Mutating a minibinder against a Myxococcia cupredoxin-like protein

The target is an EfeO-type cupredoxin-like domain-containing protein from Myxococcia, possibly just one domain of it.

Target sequence: MRTTNGSRTRARSALALVALIAAAVGCHGPMHGGHHGFTSDTGTIQVVTTEIGGKNVFIPSTIVVTSGHPVKLSIFNTTDVPHGFAIPALNVAEVLPAKAEHEIELPALEGHQVLQIKCHLHEKHRTATLVVLPAREGH

Starting binder: QNFNKKYRGNYSVDEGIRYIEEMRKLDAEEYKGIKPDEIDWELVESRIRSAAEQLRNFFGIDIPDEIVDKLIEEQKKRLRQ

Backbone model:
Amino acid sequence: MRTTNGSRTRARSALALVALIAAAVGCHGPMHGGHHGFTSDTGTIQVVTTEIGGKNVFIPSTIVVTSGHPVKLSIFNTTDVPHGFAIPALNVAEVLPAKAEHEIELPALEGHQVLQIKCHLHEKHRTATLVVLPAREGH
Amino acid sequence: QNFNKKYRGNYSVDEGIRYIEEMRKLDAEEYKGIKPDEIDWELVESRIRSAAEQLRNFFGIDIPDEIVDKLIEEQKKRLRQ
Repeated sequence: MRTTNGSRTRARSALALVALIAAAVGCHGPMHGGHHGFTSDTGTIQVVTTEIGGKNVFIPSTIVVTSGHPVKLSIFNTTDVPHGFAIPALNVAEVLPAKAEHEIELPALEGHQVLQIKCHLHEKHRTATLVVLPAREGH
Repeated sequence: QNFNKKYRGNYSVDEGIRYIEEMRKLDAEEYKGIKPDEIDWELVESRIRSAAEQLRNFFGIDIPDEIVDKLIEEQKKRLRQ
């Protein structure tokens, strides 16, 4: 999409991710361009597990949050088989039913963390990463 | 107050780069023992670009495209070794 005034730089791979997420969750998410990726107004983060090129993946494959508050995730499994959503460092392990949405709430997290998200049901499912930025407020 | 204001802190570009570097290390561990022709190179690239986009869009961390490209190329070189 290089005809837009949004100019060229913001539409690249993000366009493909937006199309995939919108199809999976049934709404347009602000995945690209001047706004957050997968976050709703209530702060619930949208995640999809799906198959691309014969590989099972999480989308987005990097999830960025801030510390100090619970984090809500809505995870839609687009595939015909169950998948796992596990964060071993947090003792989280949830089963995502086929063709269904599953909500998960993570506890308040400490900042400065980069944690692995994996499927505990399939070893070859590509992982994702949870990045926890330290919360910072104005004085 | 909209959600973006809650996440807009005073984060530096260097902090954003360090988080992507940590993500790259975890990703590299995942590819241990996987032959280069079996690596999903588009996913390798898209993970880094998606991280940079989220840092920019959610947290105002605007990592220059040149640096994002360098981070991607460094990861590809690492995984080919």

All structures and binding effects here were computed, and none was measured.

Step 1 was L26N+Y31F+L43I. Binder Leu26 had rested on target Val114, and binder Tyr31 and Leu43 on target Arg126. The variant was predicted to bind much more weakly, and no reliable pose emerged. Polar asparagine probably suited the valine poorly, though any of the three mutations could have contributed.

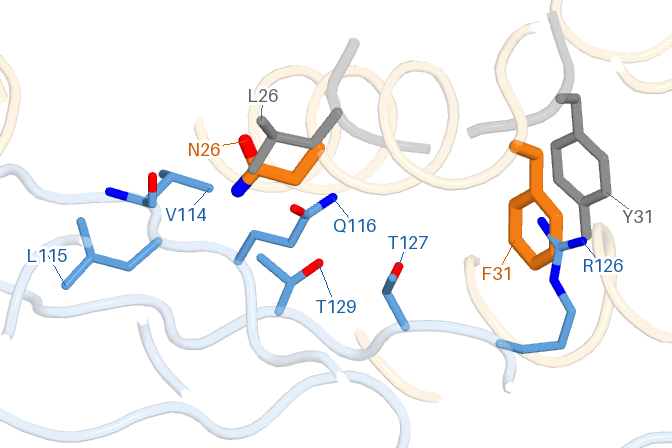
L26N and Y31F near target Val114 and Arg126, with old side chains gray, new ones orange and target residues blue. Each close-up shows one of several predicted models, with close polar atoms joined by dashes; the text counts only contacts that most of the models share.

Step 2 applied Y7F+L55Q to the starting design. Binder Tyr7, in a loop, had no stable contact, while Leu55 in helix 2 lay against target Val64. The pair was predicted to weaken binding. The placement became uncertain, perhaps because glutamine put an amide into a hydrophobic contact.

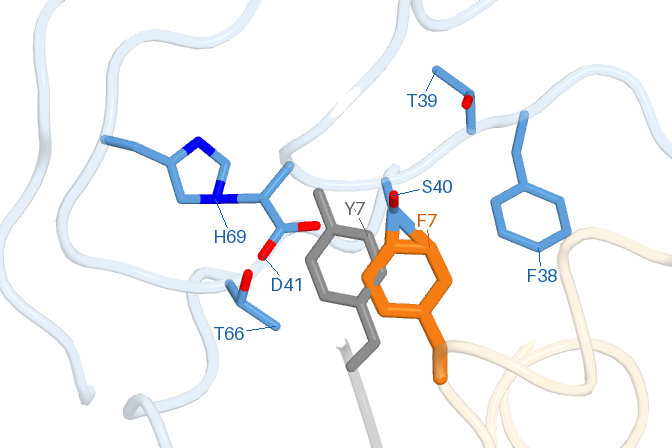
Y7F near target Phe38, Thr66 and His69.

Step 3 combined F3Y+Y11W+E30A. Binder Phe3 had no regular partner. Tyr11 lay against target Leu133, Pro134 and Arg136, hydrogen-bonding to the Pro134 backbone, and binder Glu30 engaged target Arg126 and Thr127. Predicted binding weakened, with no trustworthy pose. Tryptophan may have fitted poorly, and alanine could not supply Glu30's salt bridge.

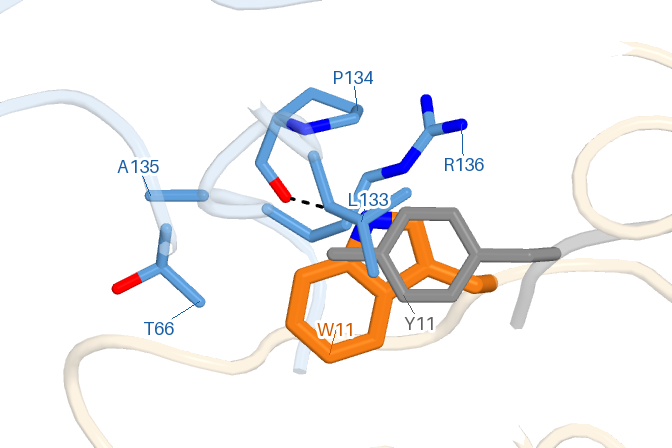
Y11W beside target Leu133, Pro134 and Arg136.

Step 4, F3W+Y11F+E22D, changed the same two loop positions along with binder Glu22, which touched target Val114. This variant was predicted to bind more weakly and could not be placed reliably. Both Tyr11 replacements lacked its hydroxyl, suggesting that the bond to target Pro134 mattered, but neither was tested alone.

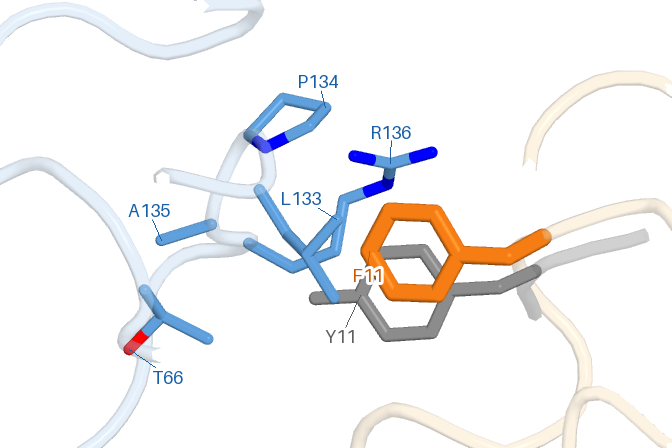
Y11F beside target Leu133, Pro134 and Arg136.

Step 5 was K6P+S46D+E53S, at three binder positions without stable target contacts. It was predicted to strengthen binding greatly and became the parent. Binder Asp46 hydrogen-bonded to target Ser61, Pro6 grazed target Phe38 and Glu137, and Ser53 stayed free. The pose shifted, adding backbone-mediated bonds from binder Arg47 and Ser50 to target Thr62, while binder Glu30 lost target Arg126. Better anchoring of helix 2 plausibly explained the gain.

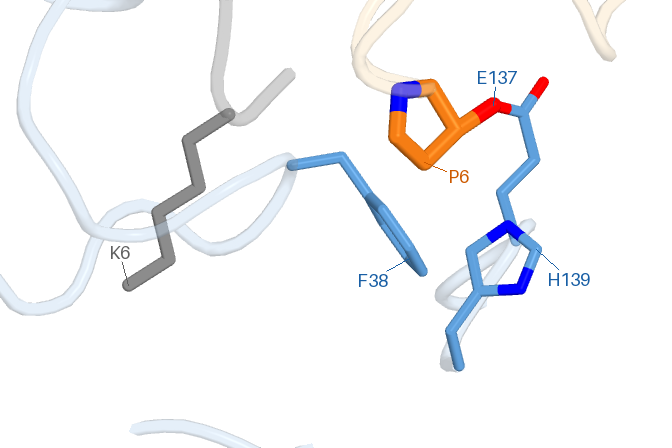
K6P near target Phe38, Glu137 and His139.

In step 6, S50E+F58L, binder Ser50 had touched target Ser61 and Thr62, and binder Phe58 had no lasting contact. Predicted binding was essentially unchanged, so the parent stayed. Binder Glu50 bonded to target Ser61 while binder Asp46 let go of it, apparently trading one set of hydrogen bonds for another.

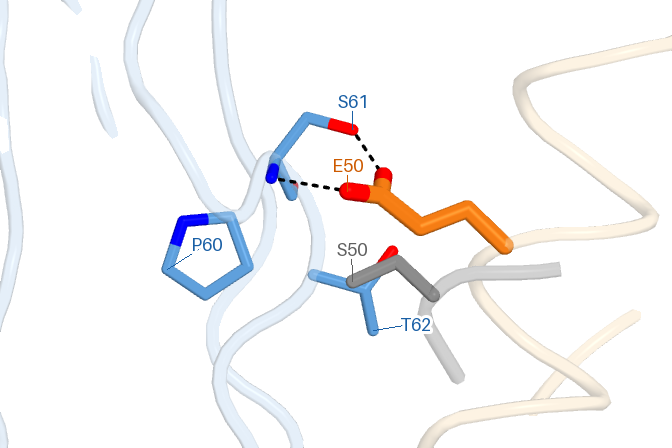
S50E beside target Pro60, Ser61 and Thr62.

Step 7 introduced K5L+E30R+R47A. Binder Lys5 had no stable partner, Glu30 and Arg47 both hydrogen-bonded to target Thr127, and Arg47's backbone also bonded to target Thr62. The mutations were predicted to weaken binding sharply, leaving no dependable pose. Alanine removed a long hydrogen-bond donor, and the new arginine may have been repelled by target Arg126.

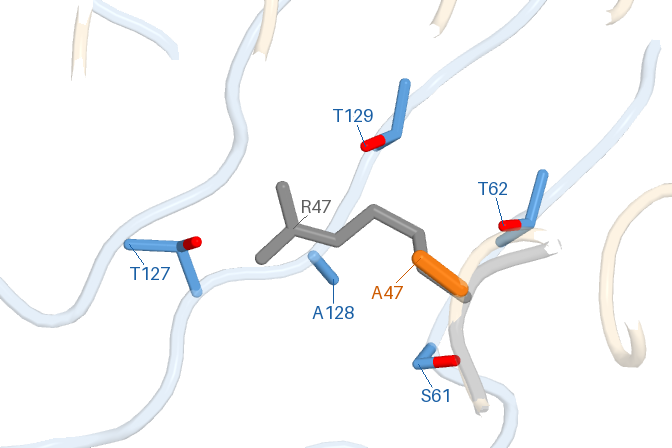
R47A near target Thr62, Thr127 and Thr129.

Step 8 was N10M+Y19S+L55E. Binder Asn10 made a backbone bond to target Arg136. Binder Tyr19 bonded to target His112 and covered Val131 and Leu133, and binder Leu55 touched target Val64 and Leu133. Predicted binding fell steeply, and the pose was unresolved. Removing a ring and adding a charge probably spoiled the packing on this hydrophobic strand surface.

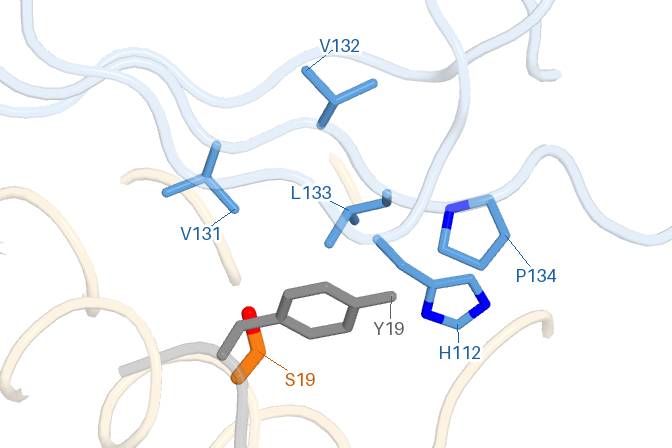
Y19S near target His112, Val131 and Leu133.

Step 9, N10Y+D46Q+N57S, replaced binder Asn10 and Asp46, bonded to target Arg136 and Ser61 respectively, and binder Asn57, which only brushed target Gly29 and His32. The result was predicted to bind far more weakly. None of the new residues held a contact, and binder Asp40 lost its salt bridge to target Arg126. Losing several polar anchors together was the likely cause.

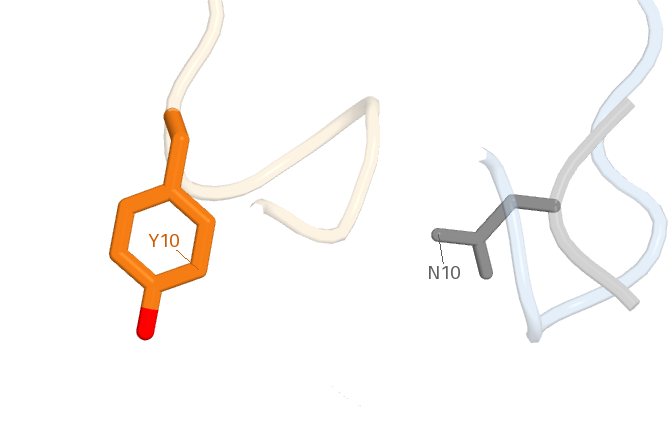
N10Y, with no target residue near enough to be drawn.

Step 10 tried E22A+M23L+E42L. Binder Glu22 touched target Val114, binder Met23 spanned target Thr62, Val114 and Thr129, and binder Glu42 paired with target Arg126. The set was predicted to weaken binding. Binder Ala22 still reached the valine, but Leu23 kept only target Thr129 and Leu42 made no contact. The missing salt bridge or the reduced packing may have been responsible.

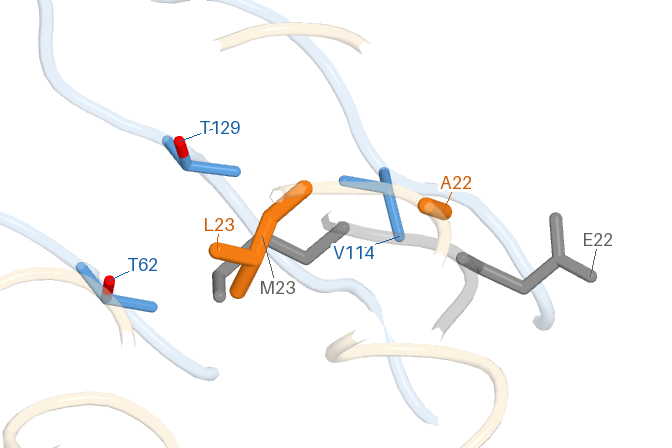
M23L and E22A near target Thr62, Val114 and Thr129.

Step 11 was R8Y+D27H+A51K. Binder Arg8 had no regular contact, Asp27 skimmed target Thr129, and binder Ala51 sat against target Thr62. A large loss of binding was predicted, without a credible pose. A long, charged lysine may not have fitted where a methyl group had sat.

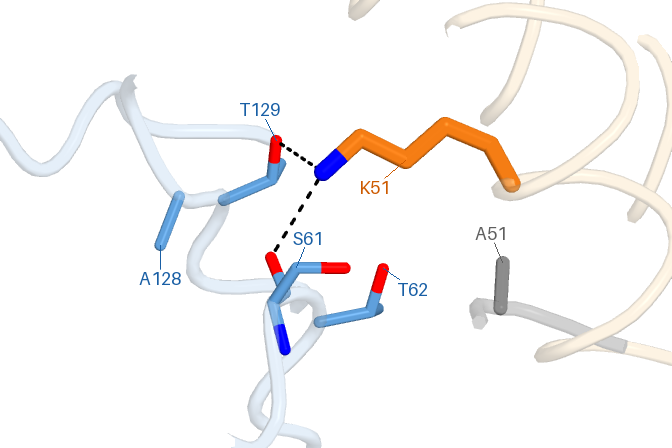
A51K beside target Ser61, Thr62 and Thr129.

Step 12, L26V+E30I, changed two helix 1 residues: Leu26, lying across target Val114, Leu115 and Gln116, and Glu30, bonded to target Thr127. The variant was predicted to bind much more weakly. Binder Val26 lost steady contact and Ile30 hardly reached the target. Valine was probably too short, and isoleucine had no polar group to replace the carboxylate.

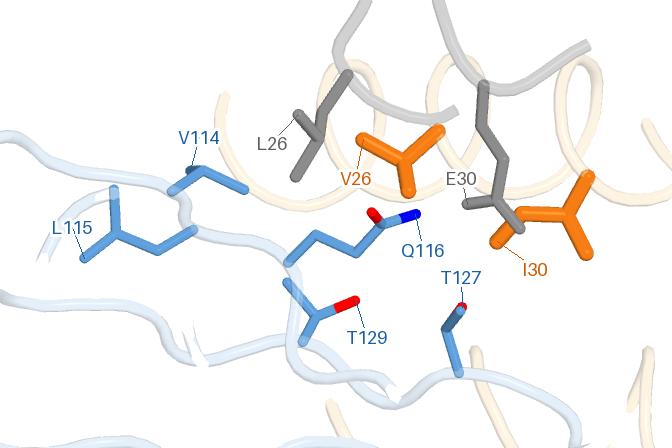
L26V and E30I near target Val114, Gln116 and Thr127.

Step 13 paired R18Y+M23I. Binder Arg18 had no stable contact, and Met23 lay on target Thr62, Val114 and Thr129. This design was predicted to bind far more tightly and became the parent. Binder Tyr18 settled against target His112, and binder Ile23 against target Thr129 and Val131. As the pose shifted, binder Asp27 and Glu30 took over from Asp40 in pairing with target Arg126. The new packing probably helped, but the two mutations could not be separated.

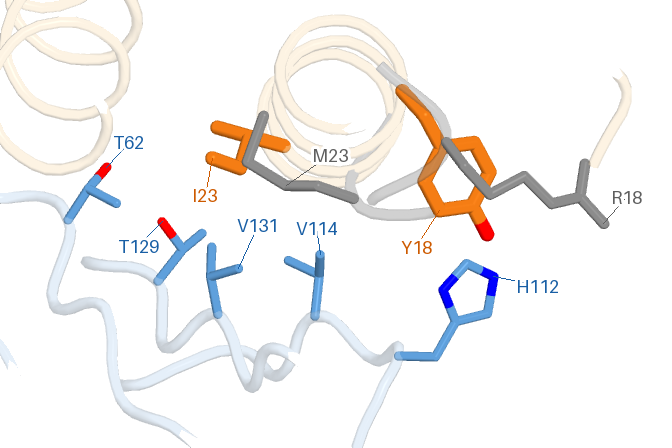
M23I and R18Y near target His112, Thr129 and Val131.

Step 14 was F3P+N4F, in the binder's N-terminal loop, where neither residue had a steady partner. It was predicted to weaken binding. Binder Pro3 touched target Asp41, Phe4 stayed free, and binder Leu43 left target Val57. These small changes offered no clear explanation.

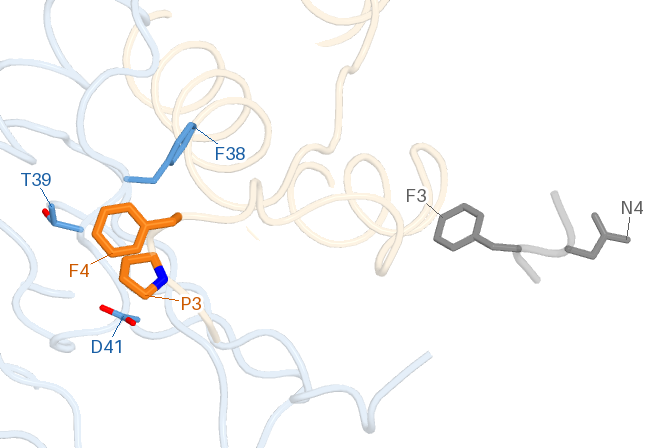
N4F and F3P near target Phe38, Thr39 and Asp41.

Step 15, F3P+N4F+Y19G, repeated that pair and also replaced binder Tyr19, the partner of target His112, Val131 and Leu133. Predicted binding was far weaker than the parent's. Binder Gly19 only grazed target Val114 and Val131. Since the loop pair alone had cost less, the extra loss pointed to Y19G, which removed a ring and a hydrogen bond and may have loosened helix 1.

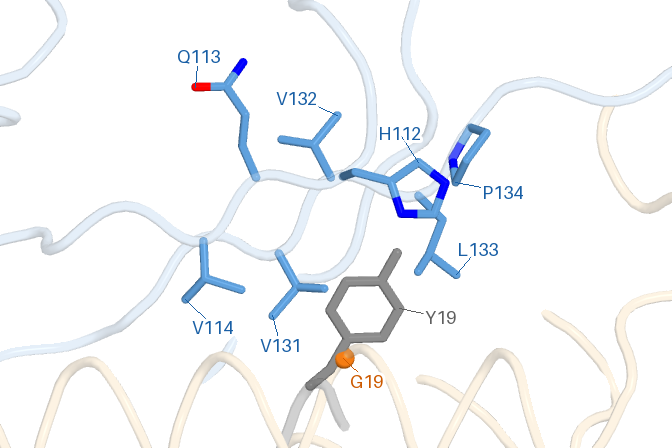
Y19G near target His112, Val131 and Leu133.

Step 16 was N10S+L43N. Binder Asn10 bonded through its backbone to target Arg136, and binder Leu43 touched target Lys55, Val57 and Arg126. The variant was predicted to bind more weakly. Binder Ser10 scarcely met its arginine, Asn43 kept only target Arg126, and binder Asp27 and Glu30 lost their salt bridges while Asp40 regained one. The smaller, polar replacements seemed to hold both ends of the site less well.

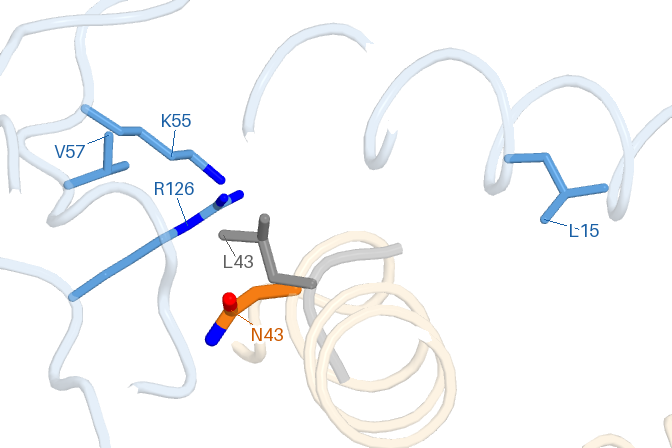
L43N near target Lys55, Val57 and Arg126.

Step 17 combined N4F+D27M+Q75A. Of these binder residues, only Asp27 had a stable contact, its salt bridge to target Arg126. The combination was predicted to strengthen binding and became the parent. None of the new side chains held a target contact. Binder Glu30 moved to target Gln116, binder Leu26 regained target Leu115, and binder Tyr18 left target His112. The benefit may have come indirectly from this reseating of helix 1.

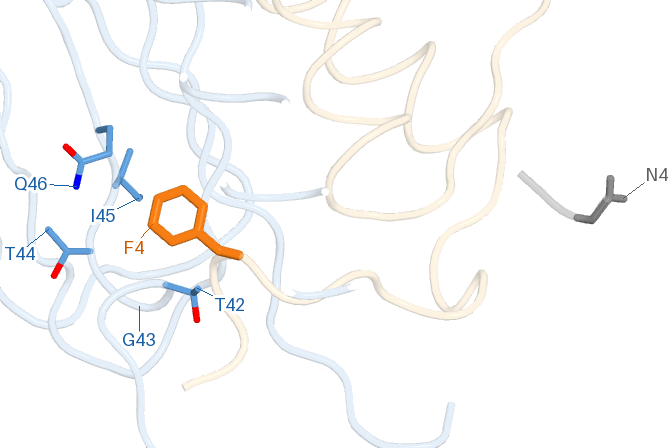
N4F near target Thr42, Thr44 and Gln46.

Step 18 was F4K+E30D. Binder Phe4 had no steady contact, and Glu30 hydrogen-bonded to target Gln116. The pair was predicted to weaken binding severely. Binder Lys4 found no partner, Asp30 only brushed the glutamine, and binder Arg47 lost a bond to the backbone of target Ala128. Aspartate was perhaps one carbon too short, although F4K could have contributed.

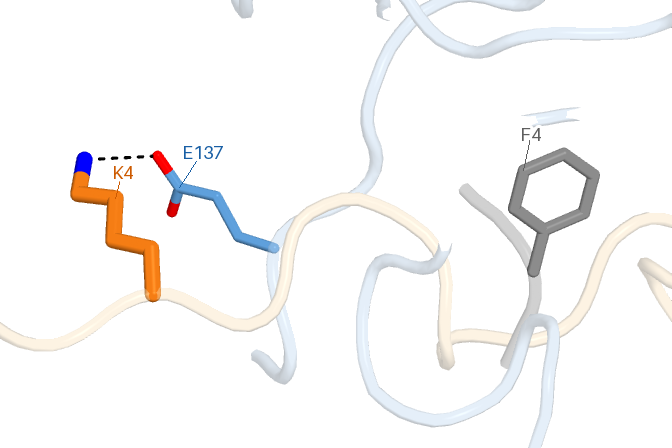
F4K near target Glu137.

The best design was the one from step 17, carrying N4F+K6P+R18Y+M23I+D27M+S46D+E53S+Q75A. It had a confidently modelled interface and was predicted to bind far more tightly than the starting design.

Final binder: QNFFKPYRGNYSVDEGIYYIEEIRKLMAEEYKGIKPDEIDWELVEDRIRSAASQLRNFFGIDIPDEIVDKLIEEAKKRLRQ

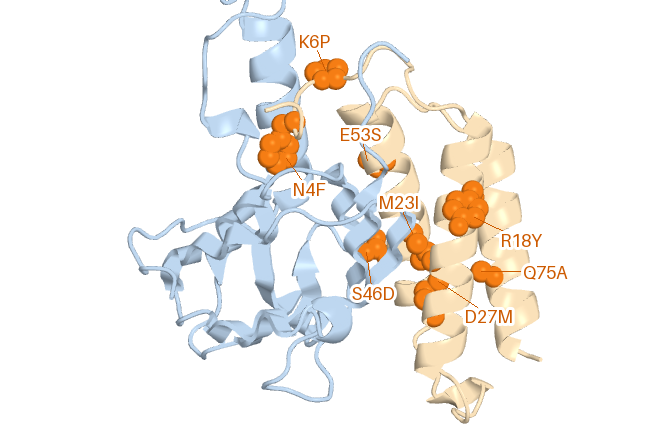
The final complex, with the target pale blue, the binder pale orange and side chains that differ from the start as orange spheres.

The predictions favored covering the target's hydrophobic strands, at Val64, Val114, Val131 and Leu133, with binder Tyr19, Ile23, Leu26, Leu55 and Phe59. Tyr19 had the most direct support, its ring packing there while it hydrogen-bonded to target His112. Most other preferences were inferred from grouped mutations.

Around that core, they favored polar groups with the right reach: binder Asp46 and Ser50 at target Ser61 and Thr62, binder Arg47 at target Thr127 to Thr129, and binder Glu30 at target Gln116. Binder Asn10, Tyr11 and Glu15 held the target's Pro134 to Arg136 loop. Target Arg126 suited nearby acids, finally binder Asp40 and Glu42, although its partners changed with the pose, and binder Leu43 lay against it.

The predictions argued against small or polar replacements at binder positions 19, 26, 43 and 55, a bulky charged residue at 51, losing the hydroxyl of Tyr11, and shortening Glu30 or Arg47 or removing their charges.